The target is an ASCH domain-containing protein from Bacillota, or possibly one domain of it: MKKTEHNSVGIMWKNYLETIGESISNTKKEYVSWHFEITEGAANKLAKLVLEGKKKATASSLWVYEYEGEPIPNEGDYSIITDWDGVAVCIIQTKRVEIIPFNLITGEHARKEGEGDLSLEYWRKVHEEFFTEECNTIDKEFTEGMPVIFEEFEVVYI

The starting binder is a nanobody: EVQLVESGGGLVQPGGSLTLSCAASGSKIVGRAAAWYRQAPGKKRELVAGILRFGILEYADSVKGRFTISRDNAKNSVYLQMNSLRAEDTAVYYCAVGGRVPDGDIHWGQGTLVTVSS

Predicted starting complex, target first:
């Protein structure tokens, strides 16, 4: 069962457009709205990290996007991050999308993702475990060279 | 596209146990976030237990120590072991699985009824 979009999302989008001299009727910009994770606690915690500028990126497997048939993120894409209840928290805009072999992810990338103790060591441990399980579901095997989509974003409206 | 079917609900006496199963088909669910929710009549759907990104476990306070969520990758299934059941655990229990991409939809099962009564 999909949730109906909360009224606050459209209101925030309209208000953002006004700050840049646009309106719903004349804009060519589009957004998607979503929340992190599958629980209220996690969704709200991660949304807060984004709002506070502590989480500025996310990493995904290119192979999973290909398996799902999903378009990869593009620079300039807008997302409205919501809390668990679908209430708008902020608007983010994708600023950079890099496709990086897993073994070339740096400590700077890990810090930007903003999770755990921010170390590259922690980042590699949890992502290797996650990608290993995920690859097995799509008939791939984890390798140090697997392509990671590293999407960097910034908050453009609160 | 993943489809989720819950099973294992039924009538059970207080203090009893049940195991709920959530069988996934159409797509593998290993590595994806998974959760059990429940909804009693007239109440909001509430979290019971979840397996979050990177394997972090989350439980509602009311079920800690009594319920255990687990996942069996070989069977493409999520389980909820419910022990020491109480009347207030009576509800329809729903399985939920997250998407593989960050903005992916949450997929829900149809629910299975658990009734805890003398």
């Amino acid at each position: 069962m999909k949730k109906t979009e909360h009224n606050s999302v459209g209101i925030m989008w309209k208000n953002y457009l006004e700050t840049i001299g646009e309106s719903i009727s004349n804009t060519k910009k589009e957004y998607v709205s979503w929340h992190f994770e599958i629980t209220e606690g996690a969704a709200n915690k991660l949304a807060k990290l984004v709002l506070e500028g502590k989480k500025k990126a996310t990493a995904s497997s290119l192979w999973v996007y290909e398996y799902e048939g999903e378009p990869i993120p593009n620079e300039g894409d807008y997302s409205i991050i919501t809390d668990w209840d679908g209430v708008a928290v902020c608007i983010i805009q994708t600023k950079r999308v890099e496709i990086i072999p897993f073994n070339l992810i740096t400590g700077e990338h890990a810090r930007k993702e903003g999770e755990g103790d921010l170390s590259l060591e922690y980042w590699r441990k949890v992502h290797e475990e996650f990608f290993t399980e995920e690859c097995n579901t799509i008939d791939k095997e984890f390798t140090e060279g697997m392509p990671v989509i590293f999407e960097e974003f910034e908050v453009v409206y609160i | 596209e993943v489809q989720l079917v819950e099973s294992g609900g039924g009538l059970v006496q207080p203090g009893g146990s049940l195991t709920l199963s959530c069988a996934a088909s159409g797509s593998k669910i290993v590595g994806r976030a998974a959760a059990w929710y429940r909804q009693a009549p007239g109440k909001k759907r509430e979290l019971v237990a979840g397996i979050l990104r990177f394997g972090i476990l989350e439980y509602a306070d009311s079920v800690k120590g009594r319920f255990t969520i687990s996942r069996d990758n070989a069977k493409n299934s999520v389980y909820l072991q419910m022990n020491s059941l109480r009347a207030e655990d009576t509800a329809v229990y729903y399985c939920a699985v997250g998407g593989r991409v960050p903005d992916g939809d949450i997929h829900w099962g149809q629910g299975t009824l658990v009734t805890v009564s003398s």

Residues are numbered sequentially along each chain, not by an antibody scheme. All structures and binding outcomes here are computed, and none has been tested experimentally.

The site centres on the target loop from His35 to Thr39. Nanobody residues from all three CDRs and the framework meet this loop, several of them around target Ile38 and nearby Trp84. CDR2 also reaches target Glu113, Val126, His127 and Phe130. CDR1 lies against the helical target residues Glu133 and Thr137, and CDR3 extends to the target helix bearing Val64, Tyr65 and Glu68. Each variant is compared with the reference, the best design so far.

The first variant has phenylalanine in place of Leu52, a CDR2 residue resting against target Glu37, Thr39 and Ala42. Predicted affinity is far lower. No reliable binding pose emerges, which suggests that a rigid ring does not fit where the branched leucine sits. The starting design remains the reference.

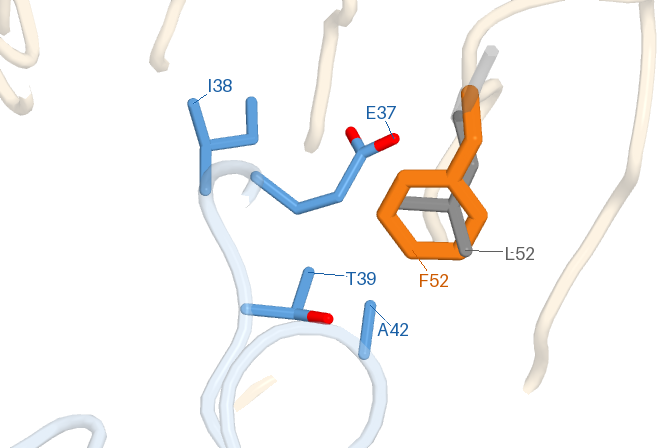
Phenylalanine (orange) in place of binder Leu52 (gray), with target Glu37, Ile38, Thr39 and Ala42 in blue. Dashes in these pictures mark polar contacts in a single prediction; some don't hold up in repeat predictions, and the text doesn't count them.

In CDR3, arginine goes in place of Gly98, which only grazes target Ile38. This gives higher predicted affinity, and Arg98 joins the reference. The arginine hydrogen-bonds to the backbone of target His35 and Glu37 and to the His35 side chain, while lying along Phe36 and Glu37. A few packing contacts fade elsewhere, including that of binder Pro102 with target Trp34. A long hydrogen-bond donor reaching the loop's backbone probably outweighs those losses.

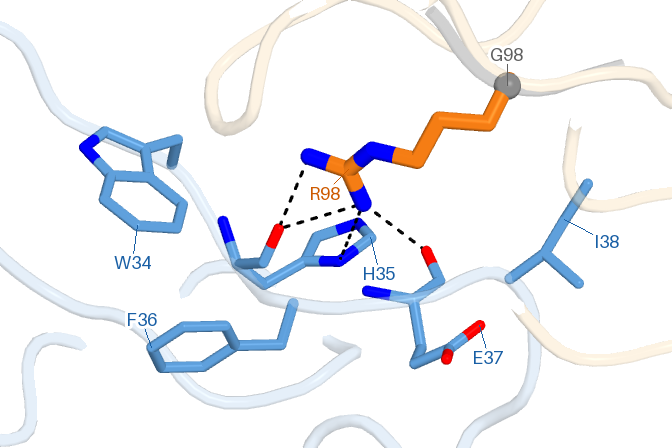
Arginine in place of binder Gly98, beside target residues Trp34 to Ile38.

Next comes phenylalanine in place of Gly50, a CDR2 residue with no consistent target contact. The variant has much lower predicted affinity and cannot be placed on the target with confidence. A position without contacts is not necessarily free space, and there may be no room here for a ring.

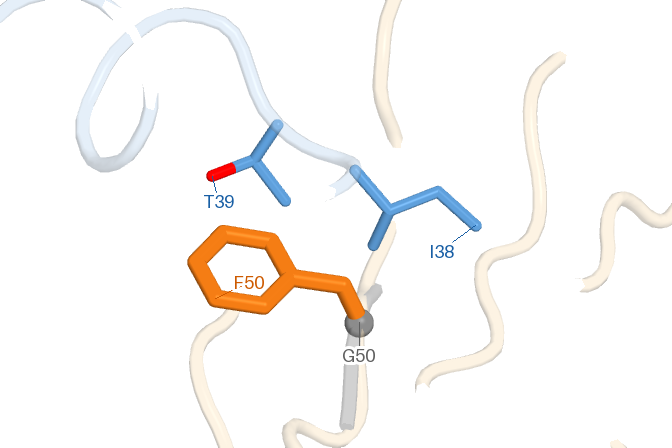
Phenylalanine in place of binder Gly50, overlaid on the reference pose near target Ile38 and Thr39.

Tryptophan in place of Ala96 changes a CDR3 residue that, in this reference, just brushes target Ile38. Predicted affinity is far lower, and the complex has no dependable pose. The large indole likely crowds the space that receives the target loop.

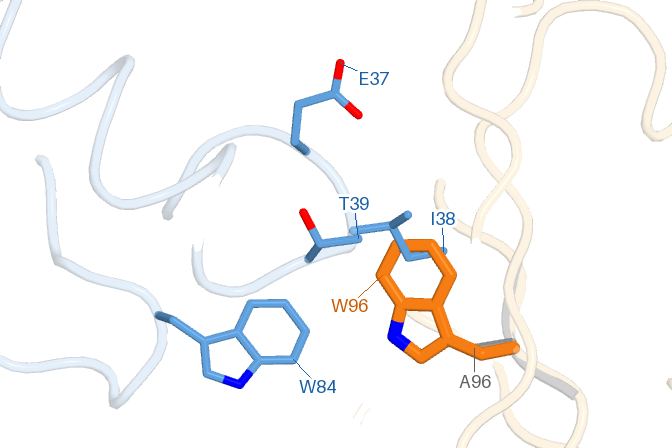
Tryptophan in place of binder Ala96, overlaid on the reference pose with target Glu37, Ile38, Thr39 and Trp84.

In CDR1, valine in place of Ala34 alters another residue in marginal contact with target Ile38. Predicted affinity is essentially unchanged, so the reference keeps alanine. Valine touches Ile38 just as lightly, while binder Leu52 loses its contact with target Ala42. The side chain at 34 may point mostly away from the interface.

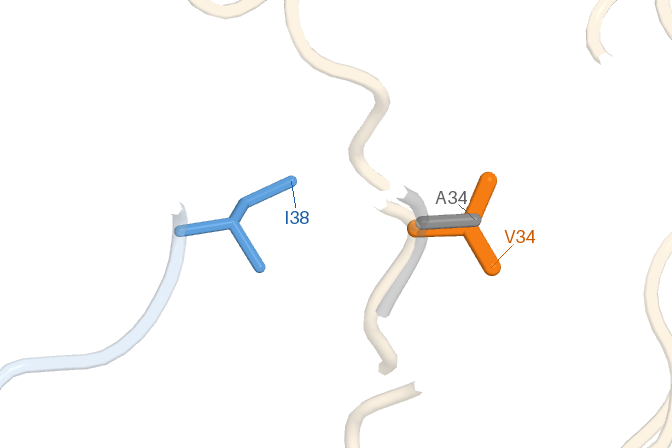
Valine in place of binder Ala34, near target Ile38.

Another variant puts tyrosine in place of Ile106, which sits in CDR3 against target Ile38 and Trp84. The result is much lower predicted affinity. Tyrosine instead touches and hydrogen-bonds to target His35, and binder Arg100 gains packing with target Glu68. These additions apparently cannot repay the loss of close contact with two hydrophobic partners.

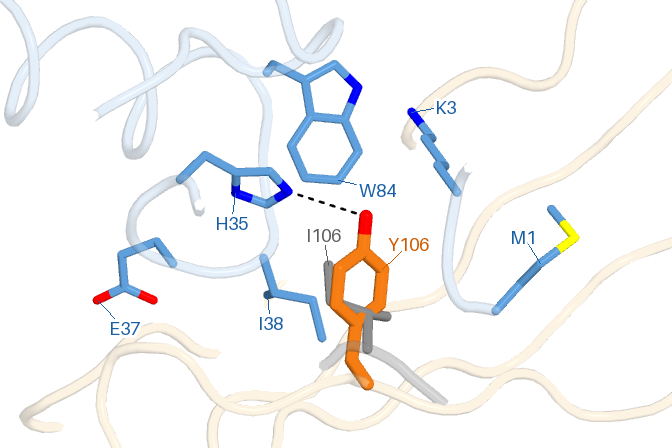
Tyrosine in place of binder Ile106, with target residues including His35, Ile38 and Trp84.

Leucine in place of Ala35 enlarges a CDR1 side chain that directly meets target Ile38. Predicted affinity comes out far lower, with no trustworthy pose. The methyl group probably fills the available space already, so extra hydrophobic bulk would push the target away.

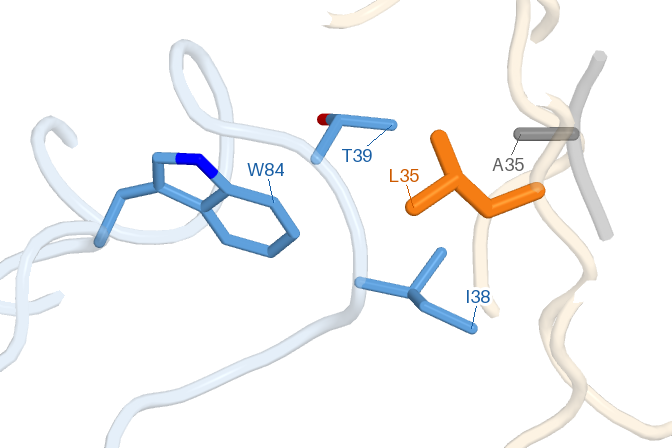
Leucine in place of binder Ala35, with target Ile38, Thr39 and Trp84.

With leucine in place of Arg98, the mutation falls on the CDR3 residue that hydrogen-bonds to target His35 and Glu37. Predicted affinity is lower. Leucine lies against target Glu37 and Ile38, and binder Val101 picks up target Glu68, but the hydrogen bonds are gone. Nonpolar contact seems an incomplete substitute beside this stretch of polar backbone.

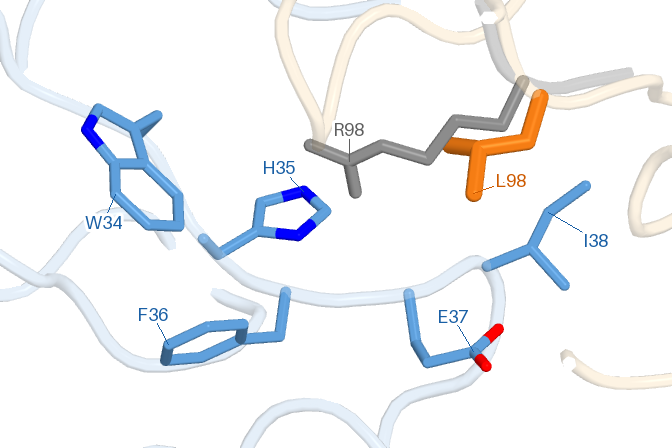
Leucine in place of binder Arg98, beside target residues Trp34 to Ile38.

Tyrosine in place of Leu52 returns to the CDR2 contact with target Glu37, Thr39 and Ala42. Here predicted affinity is much lower. Tyrosine keeps the same partners, but its neighbour, binder Arg53, loses hydrogen bonds to target Glu37 and Ala59 and contact with Phe130, while gaining a salt bridge to Glu115. The ring appears to fit only at its neighbour's expense, consistent with the phenylalanine result.

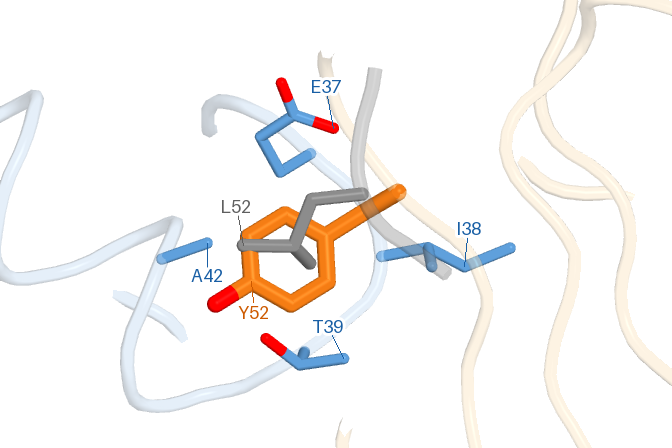
Tyrosine in place of binder Leu52, with target Glu37, Ile38, Thr39 and Ala42.

Further along CDR2, serine goes in place of Phe54, whose ring nestles against target Val126, His127 and Phe130. The variant shows lower predicted affinity. Serine leaves that patch and only skims target Glu37. Binder Arg53 also loses its hydrogen bond to target Ala59, and binder Arg98 its packing with Glu37. A small polar side chain presumably cannot cover this largely hydrophobic helix surface.

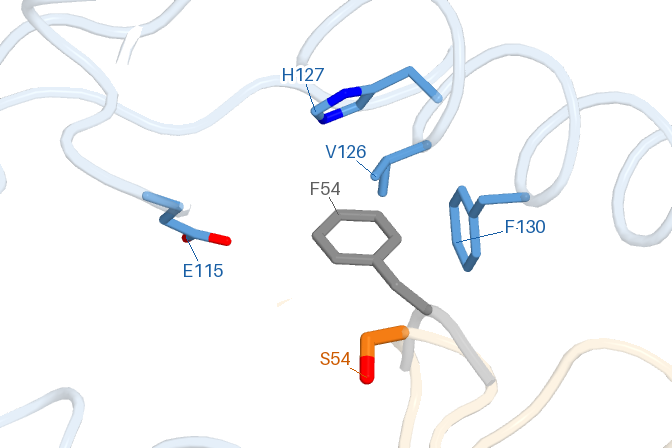
Serine in place of binder Phe54, with target Glu115, Val126, His127 and Phe130.

Glutamine in place of Arg98 changes the CDR3 side chain that engages target His35, Phe36 and Glu37. Predicted affinity is lower than for the reference. Glutamine still touches Glu37 and hydrogen-bonds to its backbone, but it gives up His35 and Phe36. Taken with the leucine variant, this suggests that arginine's reach and multiple donors both matter.

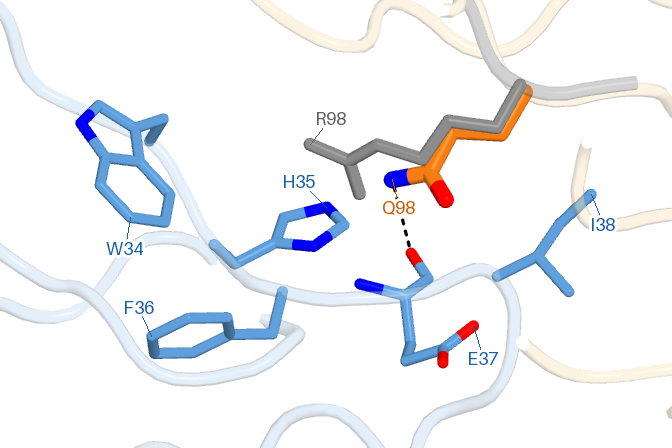
Glutamine in place of binder Arg98, beside target residues Trp34 to Ile38.

Arginine in place of Glu58 reverses the charge of a CDR2 residue that touches and hydrogen-bonds to target Thr39. Far lower predicted affinity follows. The arginine finds no stable partner, the pose shifts, and binder Leu52 loses target Ala42. Glutamate can accept a hydrogen bond from the threonine hydroxyl whereas the arginine side chain cannot, so the mutation likely removes an anchor.

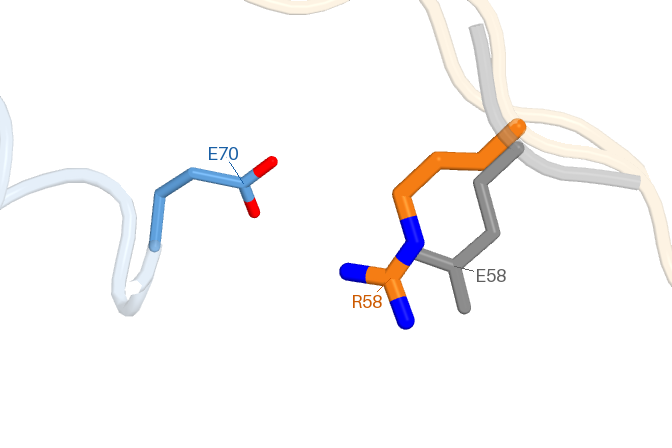
Arginine in place of binder Glu58, with the reference binder overlaid on the variant's pose and target Glu70 shown.

Phenylalanine in place of Leu52 comes up again, now with Arg98 present and the leucine still against target Glu37, Thr39 and Ala42. Once more predicted affinity is far lower, and no convincing pose forms. The added hydrogen bonds from binder Arg98 apparently do not make up for a poorly fitting ring.

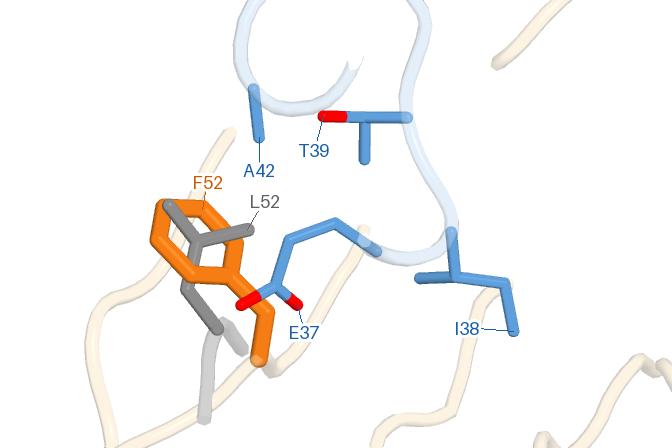
Phenylalanine in place of binder Leu52, with target Glu37, Ile38, Thr39 and Ala42.

In CDR3, leucine goes in place of Val101, which contacts target Tyr65. Predicted affinity is higher, and the reference now carries both Arg98 and Leu101. Leucine retains Tyr65 and also reaches target Val64, Glu68 and Glu70. Its extra length probably lets it cover more nonpolar surface, including the methylene groups of the glutamates.

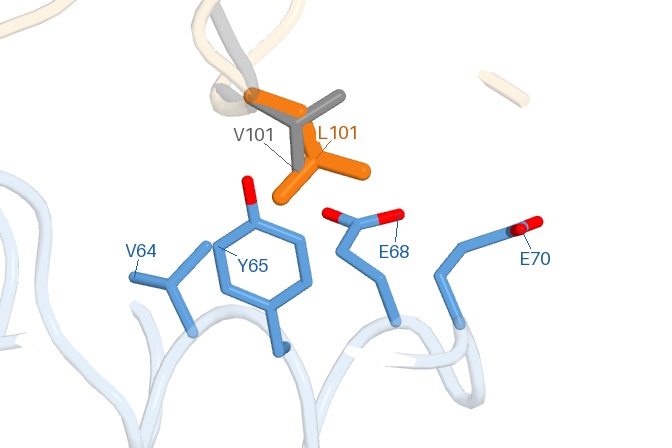
Leucine in place of binder Val101, with target Val64, Tyr65, Glu68 and Glu70.

Glycine in place of Val30 removes a CDR1 side chain that leans on target Glu133 and Thr137. This variant has higher predicted affinity and becomes the reference. Glycine makes only faint contact with target Glu133, Glu134 and Thr137, so its own contacts do not explain the gain. One possibility is that a more flexible backbone lets CDR1 settle better against the helix.

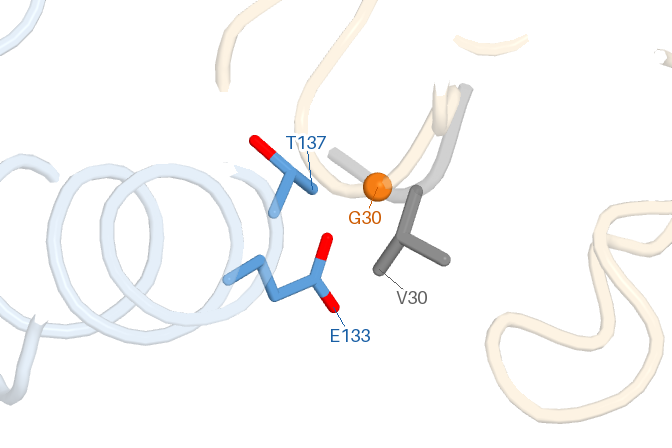
Glycine in place of binder Val30, with target Glu133 and Thr137.

The best design overall combines Gly30, Arg98 and Leu101: EVQLVESGGGLVQPGGSLTLSCAASGSKIGGRAAAWYRQAPGKKRELVAGILRFGILEYADSVKGRFTISRDNAKNSVYLQMNSLRAEDTAVYYCAVRGRLPDGDIHWGQGTLVTVSS

Its predicted affinity is far higher than that of the start, and its interface is modelled with confidence. In this complex, target Glu133 takes a hydrogen bond from the backbone of binder Gly31 and forms a salt bridge with binder Arg71.

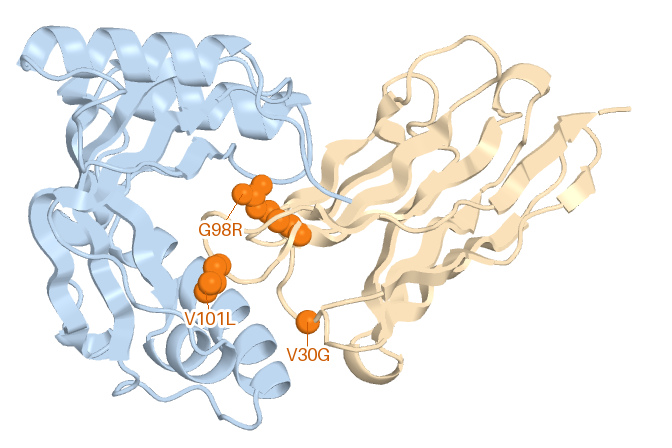
The whole final complex, with the target in pale blue, the binder in pale orange and the side chains that differ from the start as orange spheres.

The predictions favor a binder that fits closely around the target's His35 to Thr39 loop. On the polar side, that means arginine at binder position 98 to donate hydrogen bonds to the loop's backbone, and glutamate at 58 to hold target Thr39. For packing, they favor isoleucine at 106 against target Ile38 and Trp84, leucine at 52 beside the loop, phenylalanine at 54 on the patch around target Phe130, and leucine over valine at 101 near target Tyr65. Binder Tyr37, Arg53 and Arg100 supply further modelled hydrogen bonds or salt bridges, though no variant tests them.

Small residues are favored too: glycine at binder positions 30 and 50, and alanine at 35 and 96, while position 34 accepts alanine or valine. The changes to avoid are bulky side chains at 35, 50 and 96, aromatic rings at 52, tyrosine at 106, a small polar residue at 54, charge reversal at 58, and shorter substitutes for arginine at 98.